Researcher: The starting design is an antibody Fv against an Smr domain-containing protein from unclassified Gammaproteobacteria.

Target: MTNLKLDLHGFRHHEVPLKVENFLYLNQENMPILIICGNSQKMINIVKDVLEGIDCTFEIGSGINYGCIIVRKI

Starting design: VH: EVQLVQSGAEVKKPGESLKISCKGSGYTFTSYSIGWVRQMPGKGLEWMGIIVPYTSQTRYSPSFQGQVTISADKSISTAYLQWSSLKASDTAMYYCARANRRSLFGVRFEYWGQGTLVTVSS VL: QSVLTQPPSVSGAPGQRVTISCTGSSSNIGASNDVHWYQQLPGTAPKLLIYGNNKRPSGVPDRFSGSKSGTSASLAITGLQSEDEADYYCQSVDLSSFSNVFGGGTKLTVL

Predicted complex (target, then binder):
């Protein structure tokens, strides 16, 4: 099974909450979903805040997976 | 203890503006989204839109996009529904409702205000 | 017209069982979206009755139950009582419009 990815490179920070929420609900039957935030701690924090607000299950990547967040369940 | 208290009934004429309010208490206001629901006389419930007060992000039903403005002032724990130019067809009961979480989508409405009756007639 | 279709009315005698259907499509209930139910007693605001398809909030009697299958959901009320006379609404998410949507509502009459 191919993991679905949402690549946030090039999106403005204010656009991200809606993009993330829409993508997760459109693809909730195809978890896990990978969100690619890039090397921006600000973007990672924005996505983390969204995921905490909708109370989903997620893991923040570290090391070689820095800048990635895995969403497992809504 | 969770309460949503709405502003009082309104009688208006077509073309007038209106802003009605919904004040939340008994919980952390910024932790939950507030939705707005219309009920026309003798009709069912219609979701109008929702706001996350923490970010001020909104989502509107397609039927209400561009017809109303949803806003919030988190410093006073209050959400608003606003029309720039009322029509007679806006006559309805309007409810605010607190979602189970702070998201724009995929929520249930756990607590409801008492409603604000808006009457628009010439 | 609501994207979630409910019968306009249902009726039952005291003590009997009634069901209220909520028929959607692949873009809403059929997309694995939860269904919630609300009771609106005459002259009052709606009240959450069932959430997450089949869960009851505190204070809701166990004679109210919910289920979901395919593109449809159902609310069942057993041991029907006169105070159950109300309007009932299903609610879910519609992914084609990115909206929280309510069904058209069902008036329950207790005979």
């Amino acid at each position: 099974m191919t993991n679905l990815k949402l690549d946030l490179h090039g999106f403005r920070h204010h656009e991200v909450p809606l993009k993330v929420e829409n993508f997760l609900y459109l693809n909730q039957e195809n978890m896990p979903i990978l969100i690619i935030c890039g090397n921006s701690q600000k973007m990672i924090n924005i996505v983390k805040d969204v995921l905490e607000g909708i109370d989903c299950t997620f893991e923040i990547g570290s090391g070689i997976n820095y800048g990635c967040i895995i969403v497992r369940k809504i | 203890e969770v309460q949503l208290v709405q502003s009082g009934a309104e009688v208006k004429k077509p073309g007038e503006s209106l802003k009605i309010s919904c004040k939340g208490s008994g919980y952390t206001f910024t932790s939950y989204s507030i939705g707005w629901v219309r009920q026309m006389p003798g009709k069912g419930l219609e979701w109008m839109g929702i706001i996350v007060p923490y970010t001020s992000q909104t989502r509107y039903s397609p039927s209400f996009q561009g017809q109303v403005t949803i806003s919030a002032d988190k410093s006073i724990s209050t959400a608003y529904l606003q029309w720039s130019s009322l029509k007679a067809s806006d006559t309805a009961m309007y409810y605010c409702a607190r979602a189970n979480r702070r998201s724009l989508f995929g929520v249930r409405f756990e607590y409801w205000g008492q409603g604000t009756l808006v009457t628009v007639s010439s | 017209q609501s994207v979630l279709t409910q019968p306009p009315s249902v009726s039952g005698a005291p003590g009997q069982r009634v069901t209220i259907s909520c028929t959607g499509s692949s873009s809403n209930i059929g997309a694995s979206n939860d269904v919630h139910w609300y009771q609106q007693l005459p002259g009052t605001a709606p009240k959450l009755l069932i959430y997450g398809n089949n869960k009851r909030p505190s204070g809701v009697p166990d004679r109210f139950s919910g289920s979901k299958s395919g593109t449809s959901a159902s609310l069942a009320i057993t041991g029907l009582q006169s105070e159950d006379e109300a309007d009932y609404y299903c609610q879910s998410v519609d992914l084609s419009s990115f909206s929280n949507v309510f069904g058209g509502g069902t008036k329950l009459t207790v005979l």

How does it sit?

Modeller: All structures and binding effects here are computed, not measured. Numbering runs sequentially along each chain, without an antibody scheme.

The site is mostly helical. In CDR-H3, heavy-chain residues 101 to 105 span target Leu18, Glu21, Tyr25, Asp49, Gly53 and Ile54. In CDR-H2, heavy-chain Gln57 and Arg59 reach target His14, Pro17 and Asn22. Light-chain Leu95 and Phe98 in CDR-L3 cover target Asn22, Tyr25 and Leu26, while light-chain Ser32 and Asn33 in CDR-L1 hydrogen-bond to target loop residues Glu29 and Gln28, respectively.

Researcher: Does heavy-chain leucine 104 to lysine make a better or worse binder?

Modeller: A far worse one, by prediction. Leucine rests against target Leu18 and Glu21, its backbone bonding to the latter. Lysine yields no reliable pose, suggesting that nonpolar packing matters here despite the nearby acid.

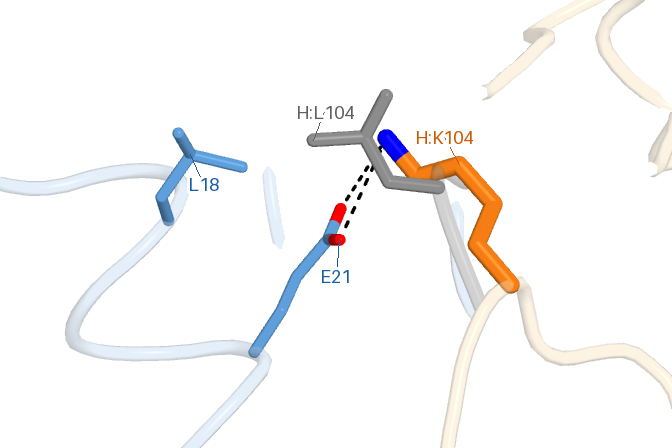
Heavy-chain leucine 104 to lysine beside target Leu18 and Glu21, with the old side chain gray, the new orange and target residues blue. Dashes in these pictures mark polar contacts in a single prediction; some don't hold up in repeat predictions, and the text doesn't count them.

Researcher: How does light-chain asparagine 33 to glutamate affect the favourability of binding?

Modeller: It is predicted to go down. Asparagine hydrogen-bonds to target Gln28. Glutamate adds charge and cannot donate such a bond, which may matter, though its placement is uncertain.

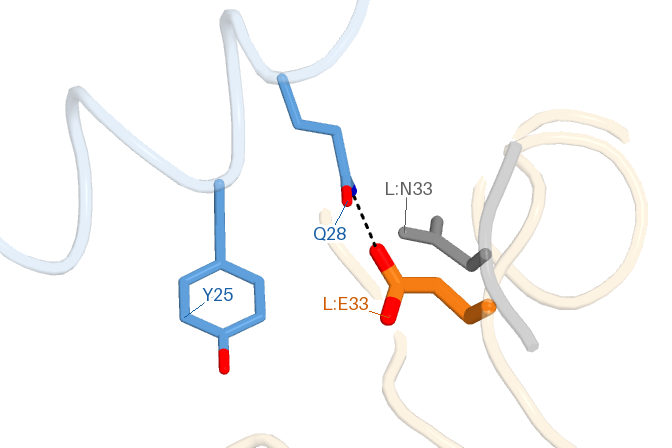
Light-chain asparagine 33 to glutamate, with target Tyr25 and Gln28.

Researcher: Does light-chain leucine 95 to tyrosine weaken binding?

Modeller: Yes, predicted binding weakens sharply. Leucine nestles against target Tyr25 and Leu26. No dependable pose emerges with tyrosine, whose larger ring may not fit.

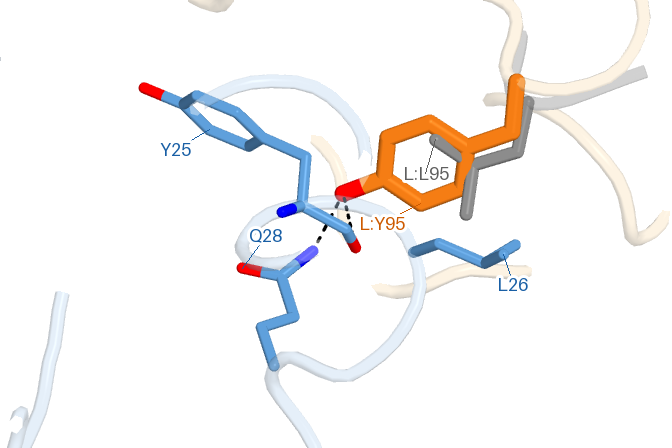
Light-chain leucine 95 to tyrosine, with target Tyr25, Leu26 and Gln28.

Researcher: Which way does affinity move with heavy-chain arginine 101 to isoleucine plus light-chain phenylalanine 98 to leucine?

Modeller: Steeply downward, as modelled. Arginine hydrogen-bonds to target Tyr25 and lies against Ile54; phenylalanine covers target Asn22 and Leu26. The new arrangement is uncertain, and neither substitution can be blamed alone.

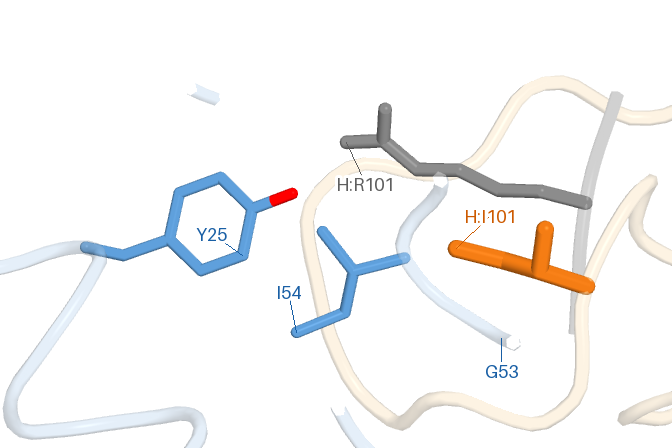
Heavy-chain arginine 101 to isoleucine, with target Tyr25, Gly53 and Ile54.

Researcher: Is heavy-chain glutamine 57 to methionine likely to hurt the interaction?

Modeller: No, it is expected to stay about the same. Glutamine bonds to the backbone of target His14 and leans on Pro17, whereas methionine only grazes Pro17 and Leu18. That bond seems dispensable. The starting design remains the running best.

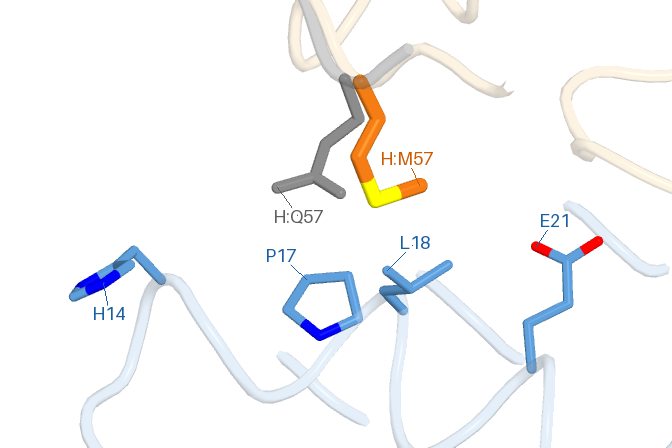
Heavy-chain glutamine 57 to methionine, with target His14, Pro17 and Leu18.

Researcher: Is heavy-chain arginine 101 to tryptophan an improvement or a regression?

Modeller: A large predicted regression, without a trustworthy pose. A rigid, bulky ring probably cannot reproduce arginine's flexible reach to target Tyr25 and Ile54.

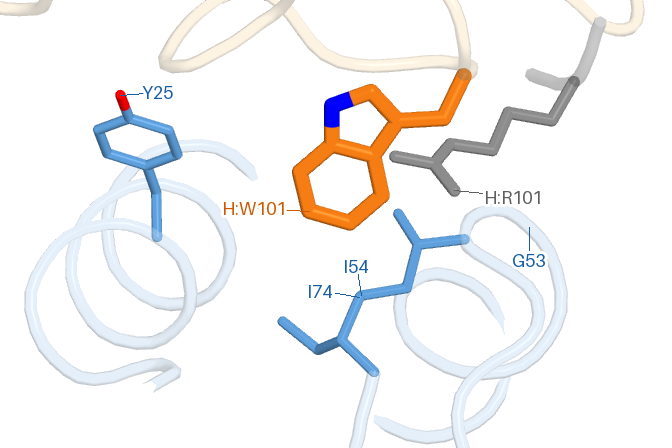
Heavy-chain arginine 101 to tryptophan, with target Tyr25 and Ile54.

Researcher: Do heavy-chain arginine 101 to methionine and phenylalanine 105 to tyrosine together make a better or worse binder?

Modeller: A much worse one, computationally. Methionine lacks arginine's charge and hydrogen-bond donors. Phenylalanine touches target Tyr25 and bonds through its backbone to Glu21; tyrosine adds a hydroxyl there. The pose is unresolved and the two effects inseparable.

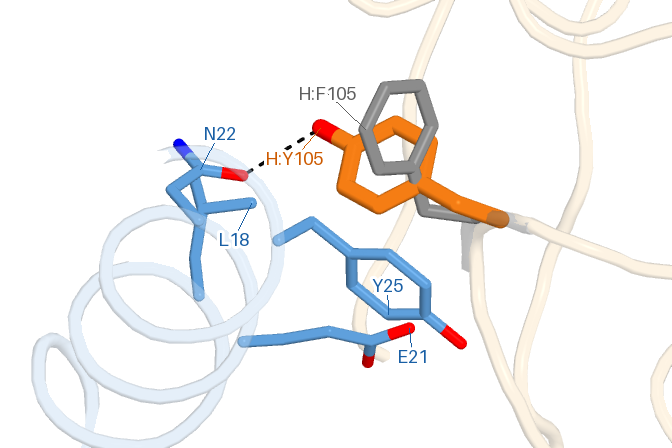
Heavy-chain phenylalanine 105 to tyrosine, with target Glu21 and Tyr25.

Researcher: What happens to the favourability of binding with heavy-chain phenylalanine 105 to lysine?

Modeller: It falls in the prediction. No clear pose emerges, but a charged side chain plausibly makes a poor replacement for nonpolar contact with target Tyr25.

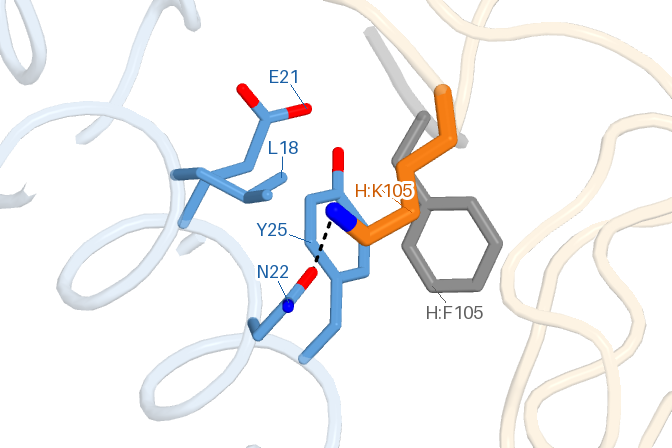
Heavy-chain phenylalanine 105 to lysine, with target Glu21 and Tyr25.

Researcher: Does heavy-chain arginine 59 to asparagine, with light-chain leucine 95 to tryptophan, weaken binding?

Modeller: Yes, modelled binding weakens, and the geometry is uncertain. Asparagine may be too short for arginine's hydrogen bond to target Asn22, or tryptophan too large for leucine's place against Tyr25 and Leu26.

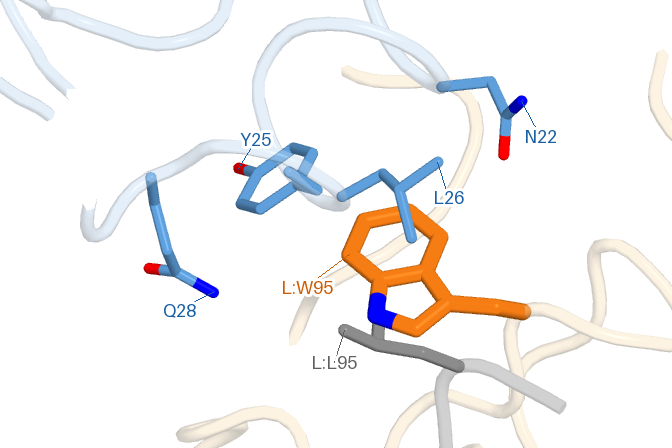
Light-chain leucine 95 to tryptophan, with target Tyr25 and Leu26.

Researcher: Where does affinity go with heavy-chain phenylalanine 105 to leucine?

Modeller: Strongly upward in the prediction, making this the running best. Leucine keeps the backbone bond to target Glu21 and the contact with Tyr25, adding packing against Glu21 and a backbone bond to Tyr25. Heavy-chain Arg59 gains a salt bridge to target Glu21, although heavy-chain Gln57 and Arg102 lose their bonds to the backbones of target His14 and Gly53. The smaller hydrophobic side chain may let the loop settle better against the helix.

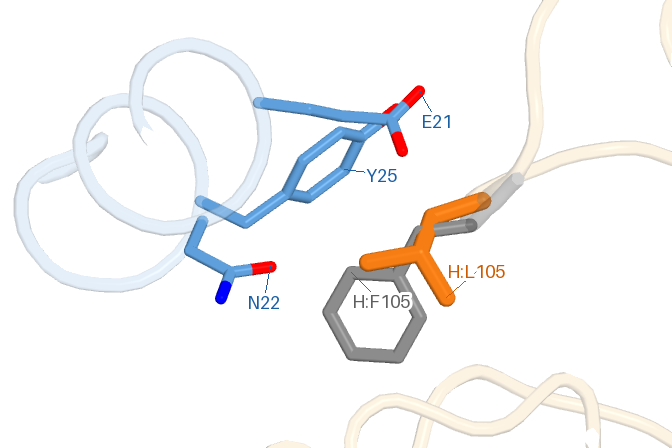
Heavy-chain phenylalanine 105 to leucine, with target Glu21, Asn22 and Tyr25.

Researcher: Is heavy-chain arginine 102 to isoleucine, with light-chain leucine 95 to phenylalanine, likely to hurt?

Modeller: Yes, the expected harm is severe. In the running best, this arginine forms salt bridges with target Asp49 and Glu52, which isoleucine cannot. Phenylalanine might also crowd target Tyr25 and Leu26. There is no credible pose, and either could be responsible.

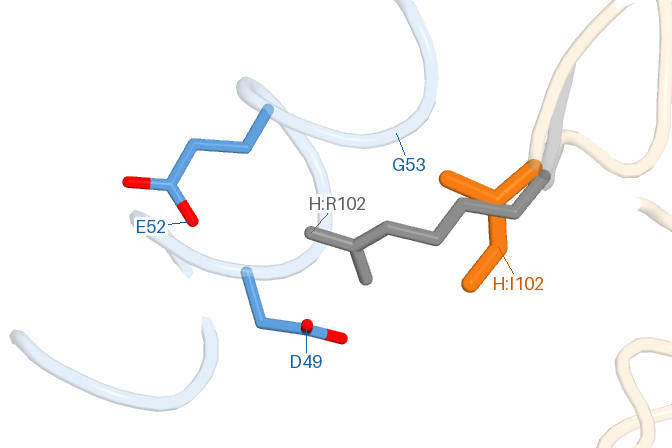
Heavy-chain arginine 102 to isoleucine, overlaid on the earlier design's pose, with target Asp49, Glu52 and Gly53.

Researcher: Is heavy-chain glutamine 57 to tyrosine an improvement or a regression over the running best?

Modeller: A predicted improvement, and it is carried forward. Both residues lie against target Pro17, so the contacts do not explain the gain, though aromatic rings often pair well with proline.

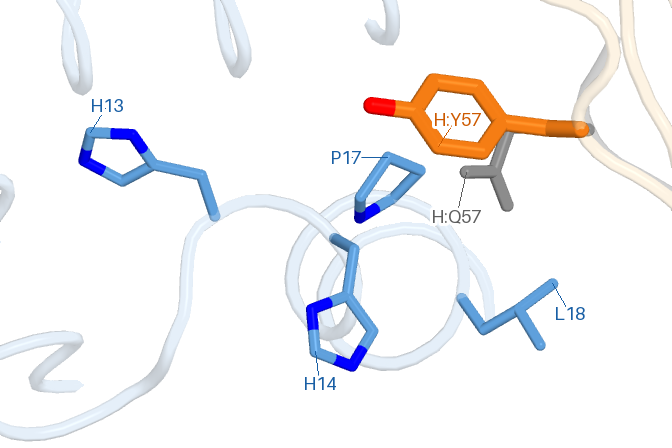
Heavy-chain glutamine 57 to tyrosine, with target His14 and Pro17.

Researcher: Do heavy-chain tyrosine 54 to glycine and arginine 101 to lysine give a better or worse binder?

Modeller: A better one, as computed, and both join the running best. Tyrosine only brushes target Asp49, and glycine makes no lasting contact. Lysine keeps arginine's packing against target Ile54 and the bond to its backbone, but drops the bond to Tyr25. Heavy-chain Leu105 also stops packing against target Glu21. These losses do not explain the gain, and neither substitution earns sole credit.

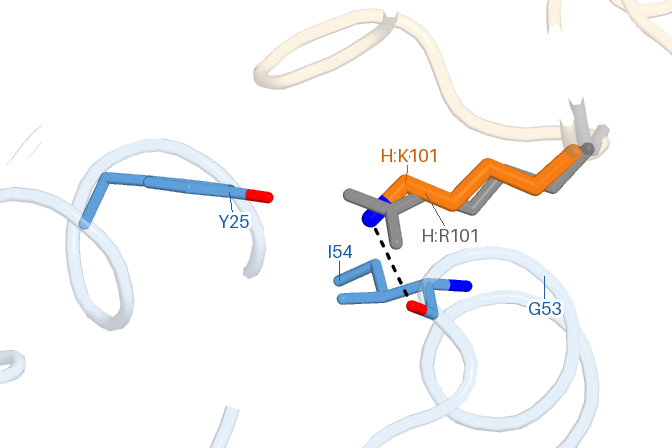
Heavy-chain arginine 101 to lysine, with target Tyr25, Gly53 and Ile54.

Researcher: How does the favourability of binding respond to heavy-chain arginine 59 to tryptophan?

Modeller: It is predicted to plunge. The salt bridge to target Glu21 and hydrogen bond to Asn22 give way to contact with Leu18. Heavy-chain Leu104 picks up target Pro17, while light-chain Phe98 loses target Leu26. The new packing apparently cannot replace those polar bonds.

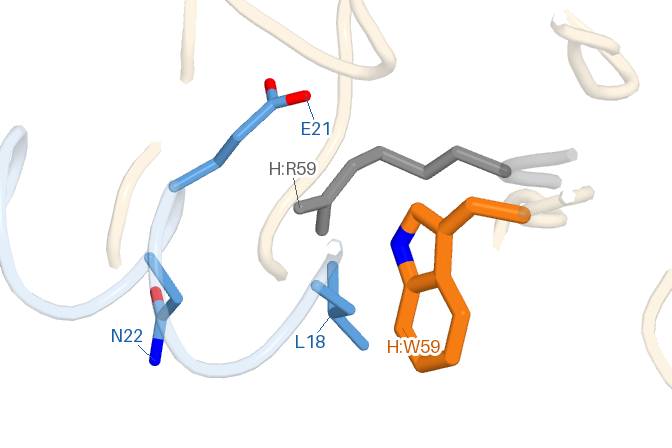
Heavy-chain arginine 59 to tryptophan, with target Leu18, Glu21 and Asn22.

Researcher: Does heavy-chain leucine 105 to arginine weaken binding?

Modeller: Yes, greatly, according to the prediction. Leucine sits against target Tyr25, while arginine cannot be placed reliably. As with lysine, positive charge seems unwelcome here, even near target Glu21.

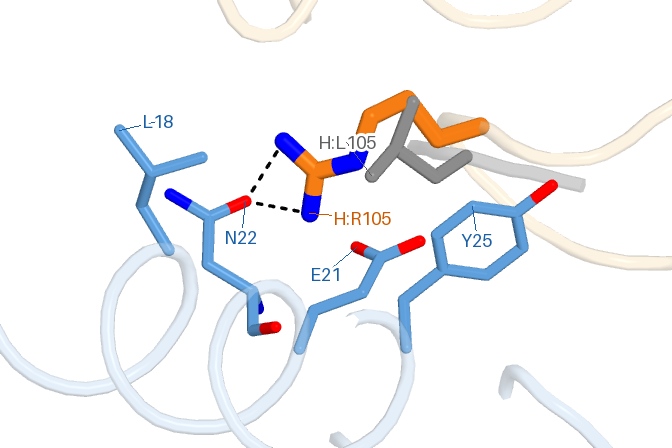
Heavy-chain leucine 105 to arginine, with target Glu21 and Tyr25.

Researcher: Which direction does affinity take with heavy-chain arginine 102 to threonine?

Modeller: Computed affinity moves downward. Arginine pairs with target Asp49 and Glu52, bonds to Asp49's backbone and lies along Glu52 and Gly53. Threonine merely skims Gly53, probably lacking both the reach and the charge.

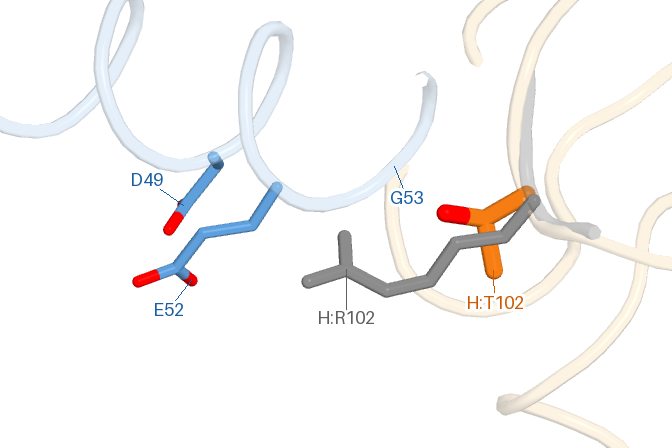
Heavy-chain arginine 102 to threonine, with target Asp49, Glu52 and Gly53.

Researcher: Is heavy-chain lysine 101 to arginine, with light-chain phenylalanine 98 to leucine, likely to hurt?

Modeller: Yes, it is predicted to hurt. Arginine still touches target Ile54 but bonds to Tyr25 instead of Ile54's backbone. The new leucine retains phenylalanine's contacts with target Asn22 and Leu26, yet light-chain Leu95 loses target Leu26. Either substitution could account for the decline.

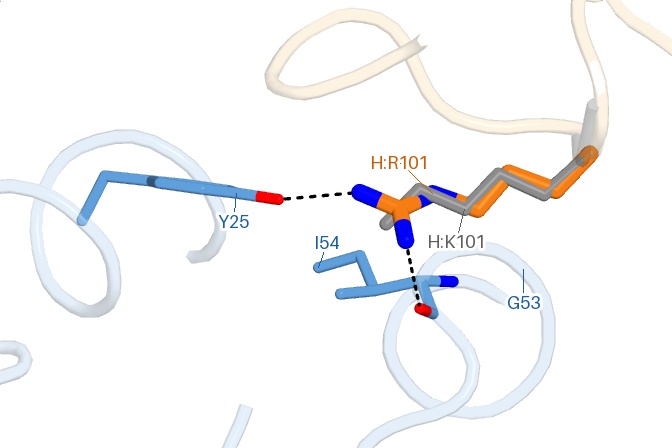
Heavy-chain lysine 101 to arginine, with target Tyr25, Gly53 and Ile54.

Researcher: Which design is best overall?

Modeller: The one combining heavy-chain tyrosine 54 to glycine, glutamine 57 to tyrosine, arginine 101 to lysine and phenylalanine 105 to leucine. It is predicted to bind far better than the start, with a confidently modelled interface.

Final design: VH: EVQLVQSGAEVKKPGESLKISCKGSGYTFTSYSIGWVRQMPGKGLEWMGIIVPGTSYTRYSPSFQGQVTISADKSISTAYLQWSSLKASDTAMYYCARANKRSLLGVRFEYWGQGTLVTVSS VL: QSVLTQPPSVSGAPGQRVTISCTGSSSNIGASNDVHWYQQLPGTAPKLLIYGNNKRPSGVPDRFSGSKSGTSASLAITGLQSEDEADYYCQSVDLSSFSNVFGGGTKLTVL

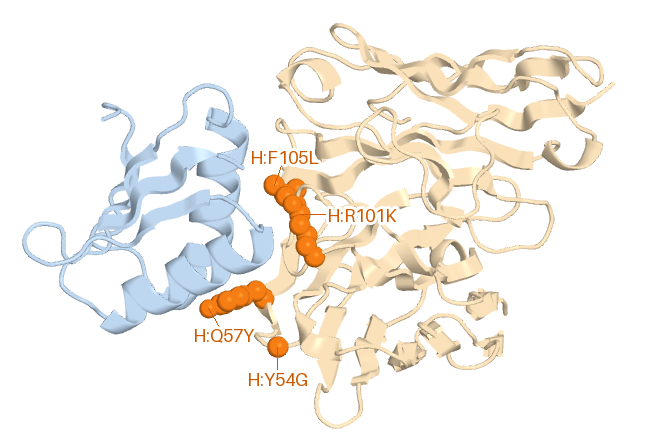
The final complex, with the target pale blue, the binder pale orange and side chains differing from the start as orange spheres.

Researcher: What does this target want from a binder?

Modeller: The predictions favour a compact nonpolar centre: leucines at heavy-chain 104 and 105 and light-chain 95, against target Glu21, Tyr25 and Leu26, with light-chain Phe98 alongside. Around it they favour long, positive side chains: heavy-chain Arg59 for target Glu21 and Asn22, heavy-chain Arg102 for target Asp49 and Glu52, and heavy-chain Lys101 for target Ile54, though lysine's advantage appears only together with heavy-chain Gly54. At the edges, they favour aromatic heavy-chain Tyr57 on target Pro17 and neutral, polar light-chain Asn33 at target Gln28.

They argue against positive charge at heavy-chain 104 or 105, an acid at light-chain 33, shortening heavy-chain Arg102, and bulky rings at light-chain 95 or heavy-chain 59 and 101.